# Editing a minibinder against a MarR family regulator

The target is a DNA-binding MarR family transcriptional regulator from Actinomycetes.

Target sequence: MTNAFLLAQLGAYATGRFAERIGELGLTPPLTGMLRAIAATPAMSQQELAGHLGMPPSRLVAFLDDLEGRGLIERRQNPADRRQSALYATAHGTDTLRAVGDVSRAHDEDITAPLSPAERERLAALLGRIAAHHGLTEGVHPGYRTVRH

Starting minibinder, 72 residues: SDEEAWLQKKASEINRELYDVYVKQGASDEEGELFLSFSVPTVSINMGLSDDETEMLRKGQEEFLEELMKAR

Predicted structure:
Amino acid sequence: MTNAFLLAQLGAYATGRFAERIGELGLTPPLTGMLRAIAATPAMSQQELAGHLGMPPSRLVAFLDDLEGRGLIERRQNPADRRQSALYATAHGTDTLRAVGDVSRAHDEDITAPLSPAERERLAALLGRIAAHHGLTEGVHPGYRTVRH
Amino acid sequence: SDEEAWLQKKASEINRELYDVYVKQGASDEEGELFLSFSVPTVSINMGLSDDETEMLRKGQEEFLEELMKAR
């Protein structure tokens, strides 16, 4: 099997395992990714987030309502555009992302368990070079964003 | 609709990846089927697709692979 096939296979496996693990926190991968994006860029408008994620507005609204209902984000009046809300992670949202970080580390250790520390470091470097060549944003699933031309 | 157009874009992205694996790289019929078994659930999970949307995606991609197999 080729490296491309192995990446697809391992990617699918890792995605499913992550979804199971994050589900123990009551989250889904899309909710988690969205919360992380909001926390990384405070004051982002809903329109800016939709563009960043490449997601239709109706689908984004449903996820934002879910996050807000959980107390993980809040909307404030956007000082640059009174017709759009600015999005912020709450203190609970930040604490939740800390727990997500712990889940992510455990997930990575489980996936890479057969590898030595030196092998894990080399793998990260090789995968990082490949991702950079293709213009992939670190920590953002490529399905959520516009691919660079 | 915007959601229909968006889902079609995701379907097209999977089709492009499958074409590359199956046609350009010469993957076997079994490897092509296995690729779809990974790619559709991955998109479904990461994009938060409904069961109906996932089933539509799966069926459309299986039909595309069948077309590629007939052309080989």
């Amino acid at each position: 099997m080729t490296n491309a096939f192995l990446l697809a296979q391992l990617g699918a496996y890792a995605t499913g395992r992550f979804a199971e693990r994050i589900g123990e926190l009551g989250l889904t991968p899309p909710l988690t990714g969205m919360l992380r994006a909001i926390a990384a860029t405070p004051a982002m408008s809903q329109q800016e987030l939709a563009g960043h994620l490449g997601m239709p507005p109706s689908r984004l609204v449903a996820f934002l309502d879910d996050l807000e209902g959980r107390g993980l984000i809040e909307r404030r009046q956007n000082p640059a555009d009174r017709r759009q809300s600015a999005l912020y992670a709450t203190a609970h949202g930040t604490d939740t992302l800390r727990a997500v970080g712990d889940v992510s580390r455990a997930h990575d250790e489980d996936i890479t368990a057969p590898l030595s520390p030196a092998e894990r470091e080399r793998l990260a470097a090789l995968l990082g070079r490949i991702a950079a060549h293709h213009g992939l944003t670190e920590g953002v699933h490529p399905g959520y964003r516009t691919v660079r031309h | 609709s915007d959601e229909e157009a968006w889902l079609q874009k995701k379907a097209s992205e999977i089709n492009r990846e499958l074409y590359d694996v199956y046609v350009k790289q010469g993957a076997s019929d079994e490897e092509g089927e296995l690729f779809l078994s990974f790619s559709v659930p991955t998109v479904s999970i990461n994009m938060g697709l409904s069961d109906d949307e996932t089933e539509m995606l799966r069926k459309g991609q299986e039909e595309f692979l069948e077309e590629l197999m007939k052309a080989r």

All structures and binding effects described here come from computational prediction, not from laboratory measurement.

The binder's second helix lies along target Phe5, Ala8, Gln9, Ala12 and Thr15, reaching target Pro29 and a loop bearing His141, Gly143 and Tyr144. Its first helix meets the target stretch from Gly54 to Arg59, and its third supplies a salt bridge to that arginine. Each mutant edits the best binder so far, called the reference.

## 1. Glu31Leu and Met47Val

Both edits sit in the second helix, where Glu31 grazes target Met1 and Phe5, and Met47 rests against target Gly143 and Tyr144. Taken together, they are predicted to disfavor binding, and neither is kept. The mutant cannot be placed reliably on the target, so no contacts explain the loss.

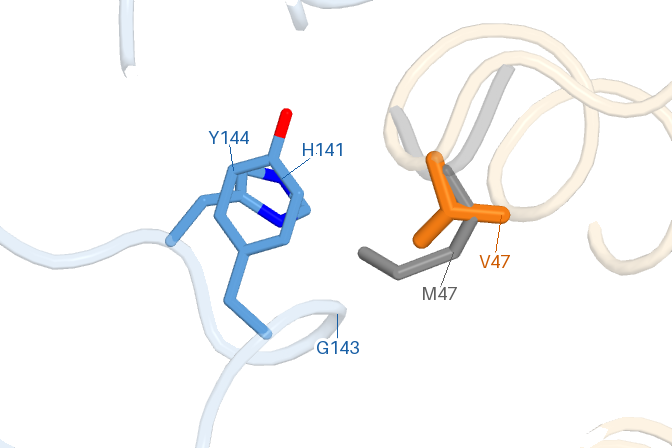
Met47Val near target His141, Gly143 and Tyr144, with the old side chain gray, the new one orange and target residues blue. Only one of the repeated predictions is pictured each time, with dashes for its possible hydrogen bonds; only those that persist from model to model count as bonds in the text.

## 2. Leu34Gln and Gln61Ala

Leu34, in the second helix, leans on target Phe5, while Gln61, in the third, has no lasting target contact. What this mutant does to predicted binding is improve it, and it becomes the reference. Gln34 still meets Phe5, Ala61 makes no steady contact, and binder Glu3 loses its hydrogen bond to target Ser58. These contacts leave the gain unexplained.

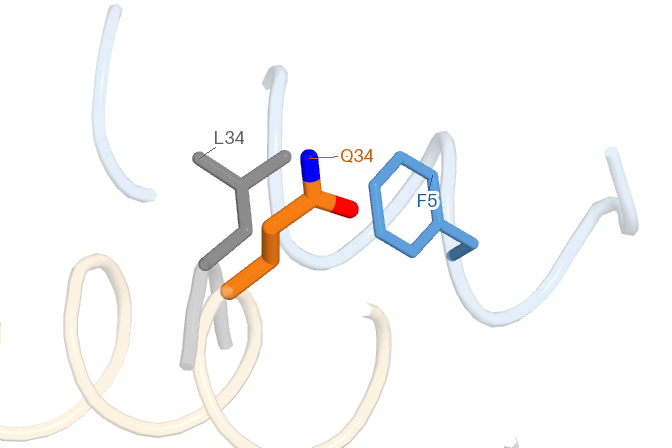
Leu34Gln beside target Phe5.

## 3. Trp6Tyr and Glu17Asp

In the first helix, Trp6 hydrogen-bonds to the target's Gly54 backbone and lies against its Pro56 and Arg59; Glu17 has no steady target partner. With these edits in place, the modelled binding is worse, so the reference stands. Tyr6 keeps the packing but loses the hydrogen bond, and binder Lys10 and Asn46 lose theirs to target Gly143 and His141, although binder Glu3 gains polar contacts. Tryptophan's larger ring may fit better.

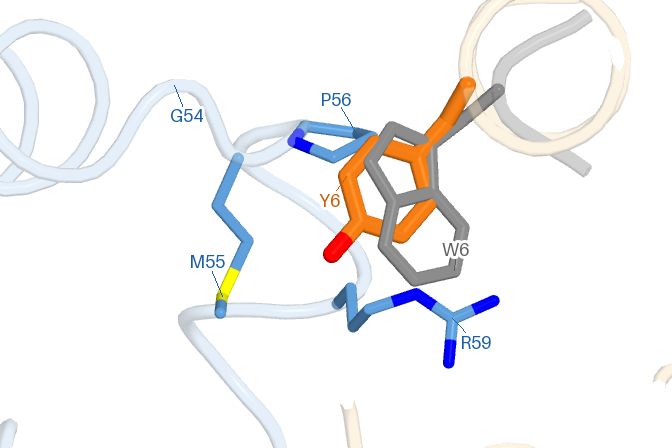
Trp6Tyr near target Gly54, Met55, Pro56 and Arg59.

## 4. Pro41Tyr and Met47Phe

Pro41, in the second helix, makes no stable target contact, while Met47 touches target Gly143 and Tyr144. Carrying both edits, the binder is predicted to bind better, and it becomes the reference.

Tyr41 covers target Ala12 and Gly16, whose small size leaves room for a ring. Phe47 and binder Trp6 meet target Met55, and binder Glu31 settles against target Phe5. The added packing plausibly outweighs the hydrogen bonds lost by binder Asn46, and removing proline may steady the helix. Neither edit can take the credit alone.

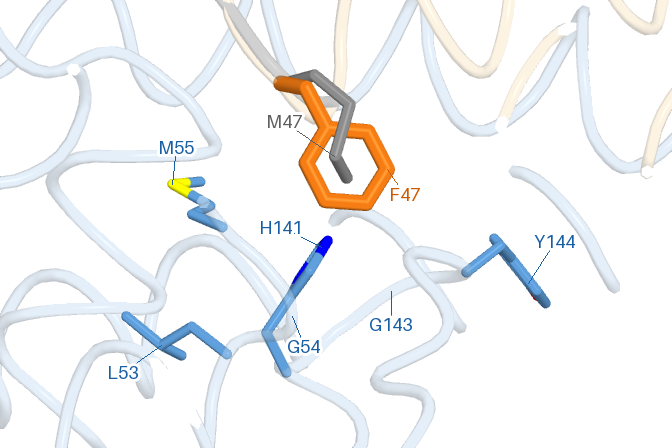
Met47Phe among target Leu53, Gly54, Met55, His141, Gly143 and Tyr144.

## 5. Leu18Ile and Phe38Asn

Leu18, in the first helix, lacks steady target contact, whereas Phe38, in the second, spans target Phe5, Ala8, Gln9 and Ala12. Together, the edits appear binding-neutral in the prediction, and the reference stays. Asn38 retains only Ala12, suggesting that a residue with broad contacts need not be essential.

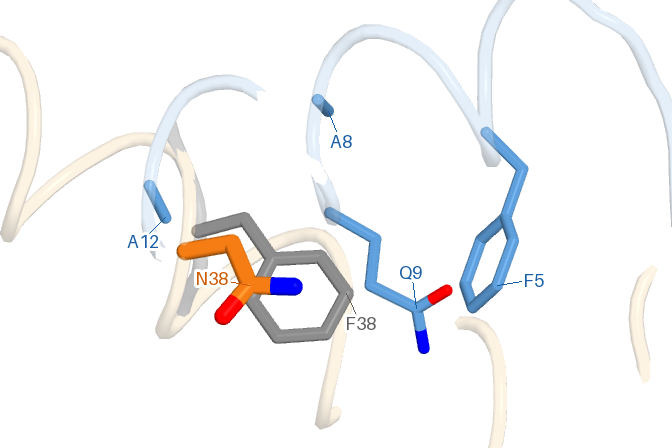
Phe38Asn facing target Phe5, Ala8, Gln9 and Ala12.

## 6. Ile45Ala and Phe47Met

Late in the second helix, Ile45 sits against target Thr15 and Pro29, and Phe47 against target Met55. This mutant's computed effect is to reduce binding, and it is dropped. Ala45 only skims the surface, while Met47 reaches target Met55, Gly143 and Tyr144. Losing isoleucine's bulk, phenylalanine's ring or both may loosen the fit.

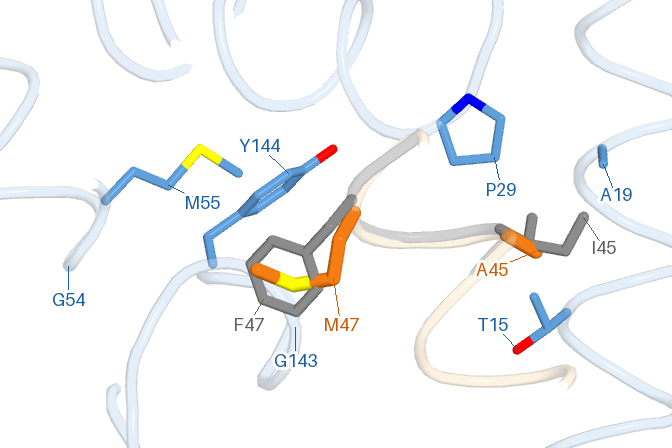
Ile45Ala and Phe47Met near target Thr15, Pro29, Met55 and Tyr144.

## 7. Glu31Trp and Ile45Asn

Glu31 lies against target Phe5, and Ile45 against target Thr15 and Pro29. With these edits in place, the target is predicted to be engaged far worse than by the reference, which remains. No dependable bound arrangement emerges. Tryptophan might crowd Phe5, and polar asparagine may be a poor partner for Pro29.

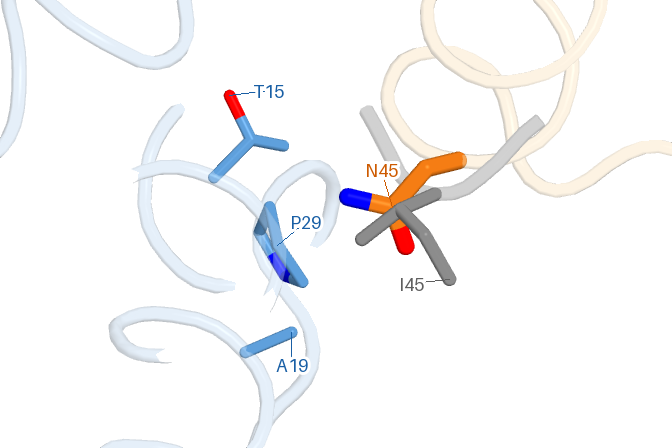
Ile45Asn near target Thr15, Ala19 and Pro29.

## 8. Glu31Val and Thr42Asn

Glu31 contacts target Phe5, and Thr42, farther along the same helix, brushes target Gly11, Ala12 and Thr15. Carrying this pair, the binder is expected to bind worse, so both edits are discarded. Val31 keeps the Phe5 contact, and Asn42 gains a hydrogen bond to Thr15. That bond may not repay the cost of taking an amide out of water, though valine could also be responsible.

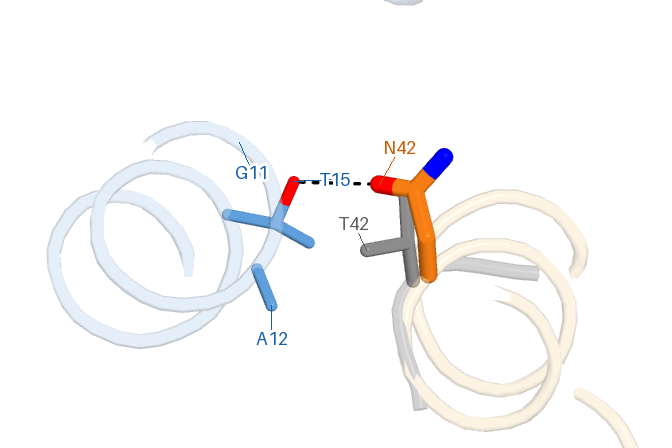
Thr42Asn facing target Gly11, Ala12 and Thr15.

## 9. Trp6Tyr and Leu49Tyr

Trp6 bonds to the target's Gly54 backbone and touches its Met55, Pro56 and Arg59. Leu49, in the loop after the second helix, grazes that arginine. Taken together, the edits are predicted to strongly disfavor binding and are not kept. Tyr6 holds the hydrogen bond but leaves Arg59, which Tyr49 now presses against, and binder Phe47 loses Met55. The new rings may disturb the packing around this methionine.

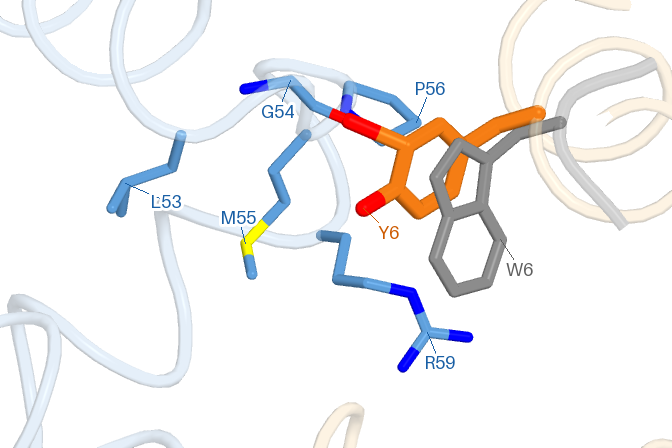
Trp6Tyr beside target Leu53, Gly54, Met55, Pro56 and Arg59.

## 10. Glu3Leu and Gln25Leu

At opposite ends of the first helix, Glu3 rests on target Ser58, and Gln25 skims target Thr2 and Ala4. What this mutant does to predicted binding is reduce it sharply, leaving the reference unchanged. Its placement is uncertain, but losing an acidic side chain near target Arg59 is one possible cause.

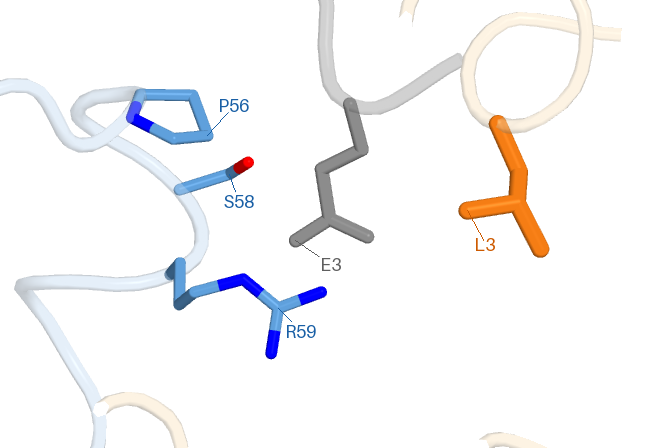
Glu3Leu, overlaid on the reference pose, near target Pro56, Ser58 and Arg59.

## 11. Glu31Phe and Leu49Glu

Glu31 meets target Phe5, while Leu49 lightly touches target Arg59. With these edits in place, modelled binding is far worse, and the reference stays. There is no trustworthy pose to inspect. An aromatic ring near Phe5 and an acid near Arg59 look complementary, but proximity does not ensure a workable geometry.

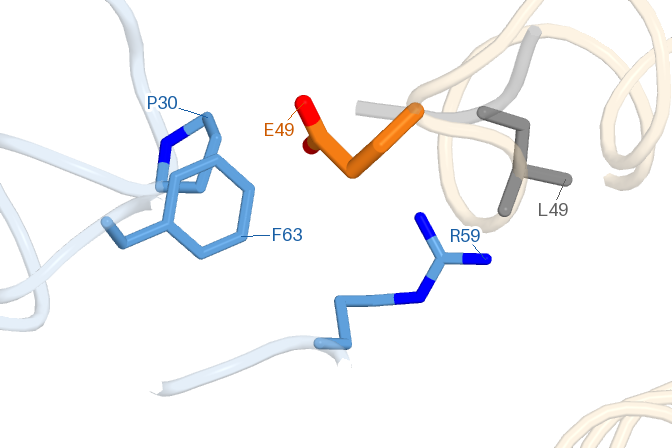
Leu49Glu, overlaid on the reference pose, near target Pro30, Arg59 and Phe63.

## 12. Glu3Gly and Phe47Ile

Glu3 touches target Ser58, and Phe47 touches target Met55. Carrying these edits, the binder is predicted to bind worse and is set aside. Gly3 has no steady contact, Ile47 meets target Gly143 and Tyr144 instead of Met55, and binder Trp6 also loses Met55. New contacts with target His141 and Thr146 apparently fail to compensate.

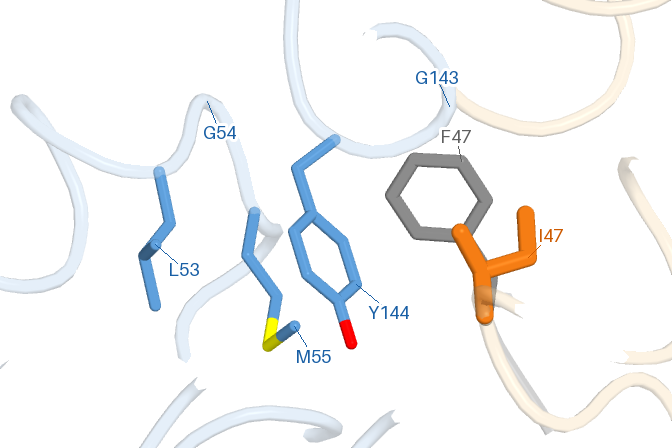
Phe47Ile among target Leu53, Gly54, Met55, Gly143 and Tyr144.

## 13. Gln25Leu and Phe35Ile

Gln25 brushes target Thr2 and Ala4, while Phe35, in the second helix, covers target Phe5 and Ala8. As a pair, the edits are predicted to be about neutral and are not carried forward. Leu25 grazes Ala4, Ile35 keeps Phe5, and binder Asp2 gains contact with target Pro56. Tolerance of Gln25Leu here points to Glu3Leu as the likelier problem in mutant 10.

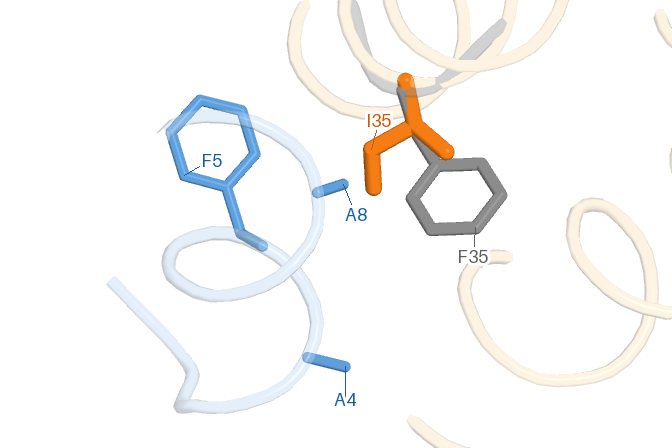
Phe35Ile beside target Ala4, Phe5 and Ala8.

## 14. Asp2Glu and Ser39Glu

Asp2, at the start of the first helix, just reaches target Pro56 and Ser58; Ser39, in the second, has no steady target partner. This mutant's computed effect is to improve binding, making it the new reference. Glu2 lies against Pro56 and hydrogen-bonds to Ser58, while Glu39 only grazes target Ala8. The extra methylene at position 2 probably supplies useful reach, though the two edits are not tested separately.

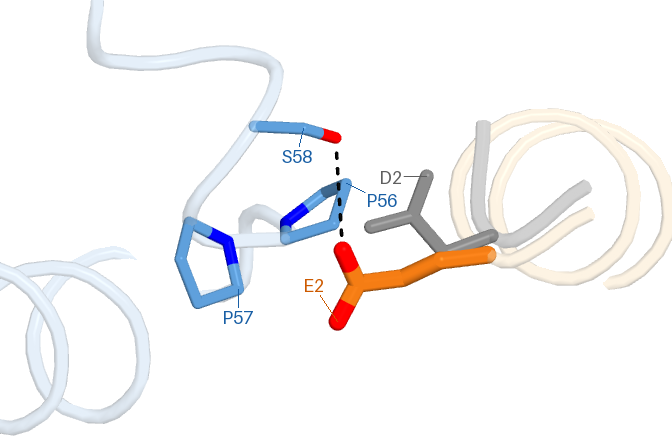
Asp2Glu beside target Pro56, Pro57 and Ser58.

## 15. Leu18Val and Ser28Pro

Neither Leu18, in the first helix, nor Ser28, in the following loop, steadily touches the target. With both replaced, the target is predicted to be engaged far worse, and the reference stands. The new residues make no steady contact either, yet binder Glu3 and Trp6 lose their hold on target Arg59. Valine's weaker helix preference or proline's rigid backbone may shift the first helix.

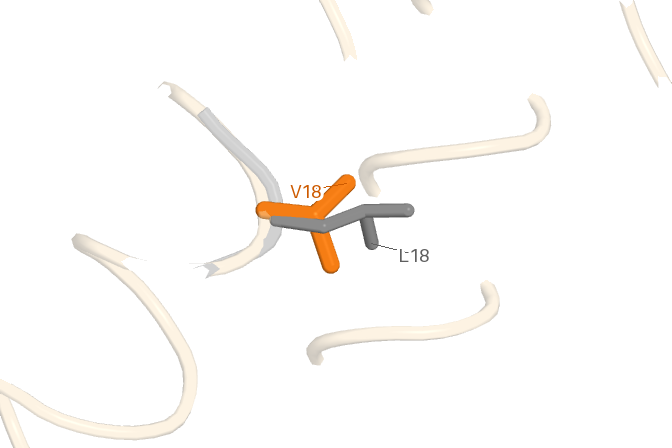
Leu18Val, with no target residue close enough to draw.

## 16. Glu17Asp and Val21Leu

Glu17 and Val21 sit a turn apart in the first helix, both without lasting target contact. Carrying these edits, the binder is expected to bind better, and it becomes the reference. Asp17 still has no steady partner, but Leu21 reaches target Phe5. The longer nonpolar side chain plausibly helps enclose that ring, although Asp17 could contribute indirectly.

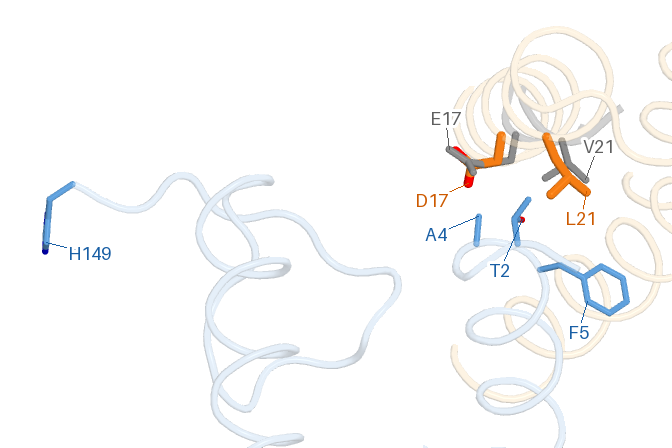
Val21Leu and Glu17Asp with target Thr2, Ala4, Phe5 and His149.

## 17. Glu3Lys and Glu53Leu

Glu3 now hydrogen-bonds to target Ser58 and the backbone of target Arg59, while Glu53, in the third helix, forms a salt bridge with that arginine. Taken together, the edits strongly disfavor predicted binding and are dropped. No reliable complex emerges. Removing both acids and placing a positive charge near the arginine likely spoils the electrostatic match.

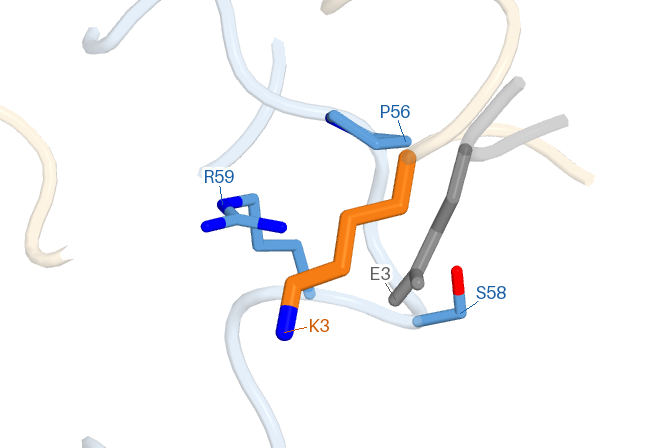
Glu3Lys, overlaid on the reference pose, near target Pro56, Ser58 and Arg59.

## 18. Glu39Asp and Leu49Gln

Glu39 and Leu49 make only glancing contact, with target Ala8 and Arg59 respectively. What this mutant does to modelled binding is reduce it greatly, so the reference remains. Without a dependable pose the cause is unclear, though aspartate favors helices less than glutamate, and leucine may support the binder's own loop.

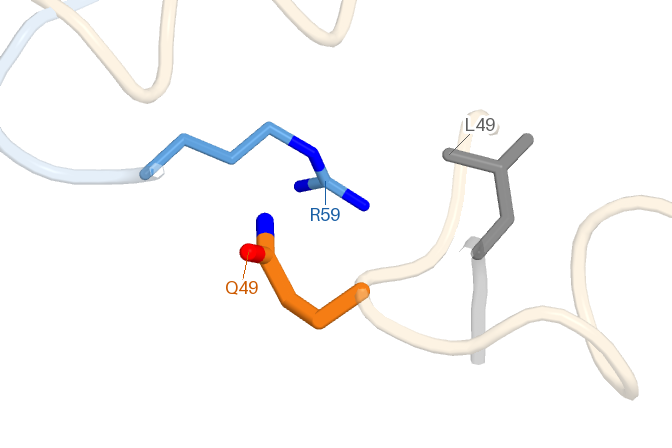
Leu49Gln, overlaid on the reference pose, beside target Arg59.

## 19. Gly48Tyr and Leu49Glu

In that loop, Gly48 skims target Pro30, Arg59 and Phe63, and Leu49 grazes the same arginine. With these edits in place, predicted binding is far worse, and neither is kept. The mutant has no convincing placement. The turn may need glycine's flexibility, leucine's packing or both.

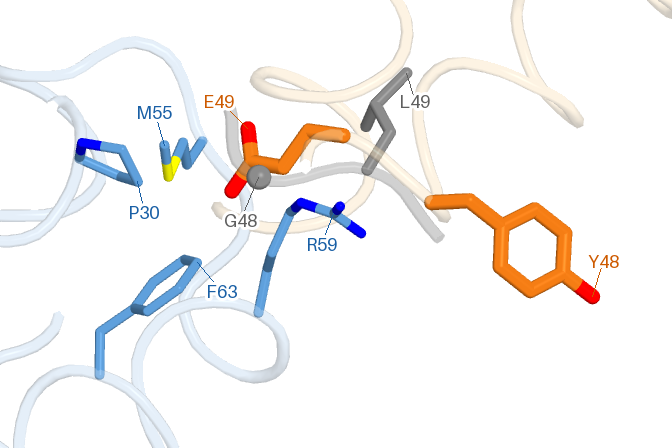
Gly48Tyr and Leu49Glu, overlaid on the reference pose, near target Pro30, Met55, Arg59 and Phe63.

## The resulting design

The best design is mutant 16, which is predicted to bind far better than the start and has a confidently modelled interface. It carries Asp2Glu, Glu17Asp, Val21Leu, Leu34Gln, Ser39Glu, Pro41Tyr, Met47Phe and Gln61Ala.

Final sequence: SEEEAWLQKKASEINRDLYDLYVKQGASDEEGEQFLSFEVYTVSINFGLSDDETEMLRKGAEEFLEELMKAR

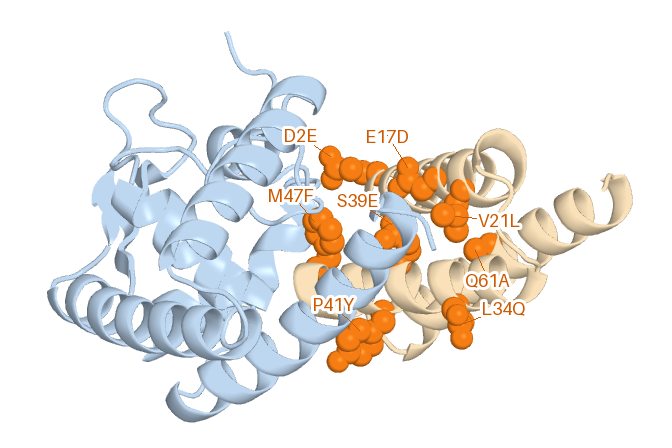
The final complex, with the target pale blue, the binder pale orange and side chains that differ from the start as orange spheres.

## What this target wants from a binder

Because the edits come in pairs, preferences at single positions are inferences. Along the target's first helix, the predictions favor broad, largely nonpolar coverage. Binder Leu21, Phe35 and Phe38 surround target Phe5, joined by polar Glu31 and Gln34. Binder Tyr41 lays a ring over target Ala12 and Gly16, and binder Ile45 supplies bulk against target Thr15 and Pro29. Binder positions 35 and 38 appear to tolerate smaller side chains.

Around target Met55, the predictions favor aromatic residues: binder Trp6, which also bonds to the target's Gly54 backbone, and binder Phe47, which in the final design also touches target Gly143 and Tyr144. Near target Ser58 and Arg59, they favor glutamates at binder positions 2, 3 and 53, providing hydrogen bonds and a salt bridge.

The predictions argue against removing those acids, shrinking binder Trp6 or Ile45, giving up the ring at binder position 47, or making position 31 hydrophobic. They also favor leaving the binder's loops intact: Leu49 hardly meets the target, yet every mutant that replaces it is predicted to bind far worse.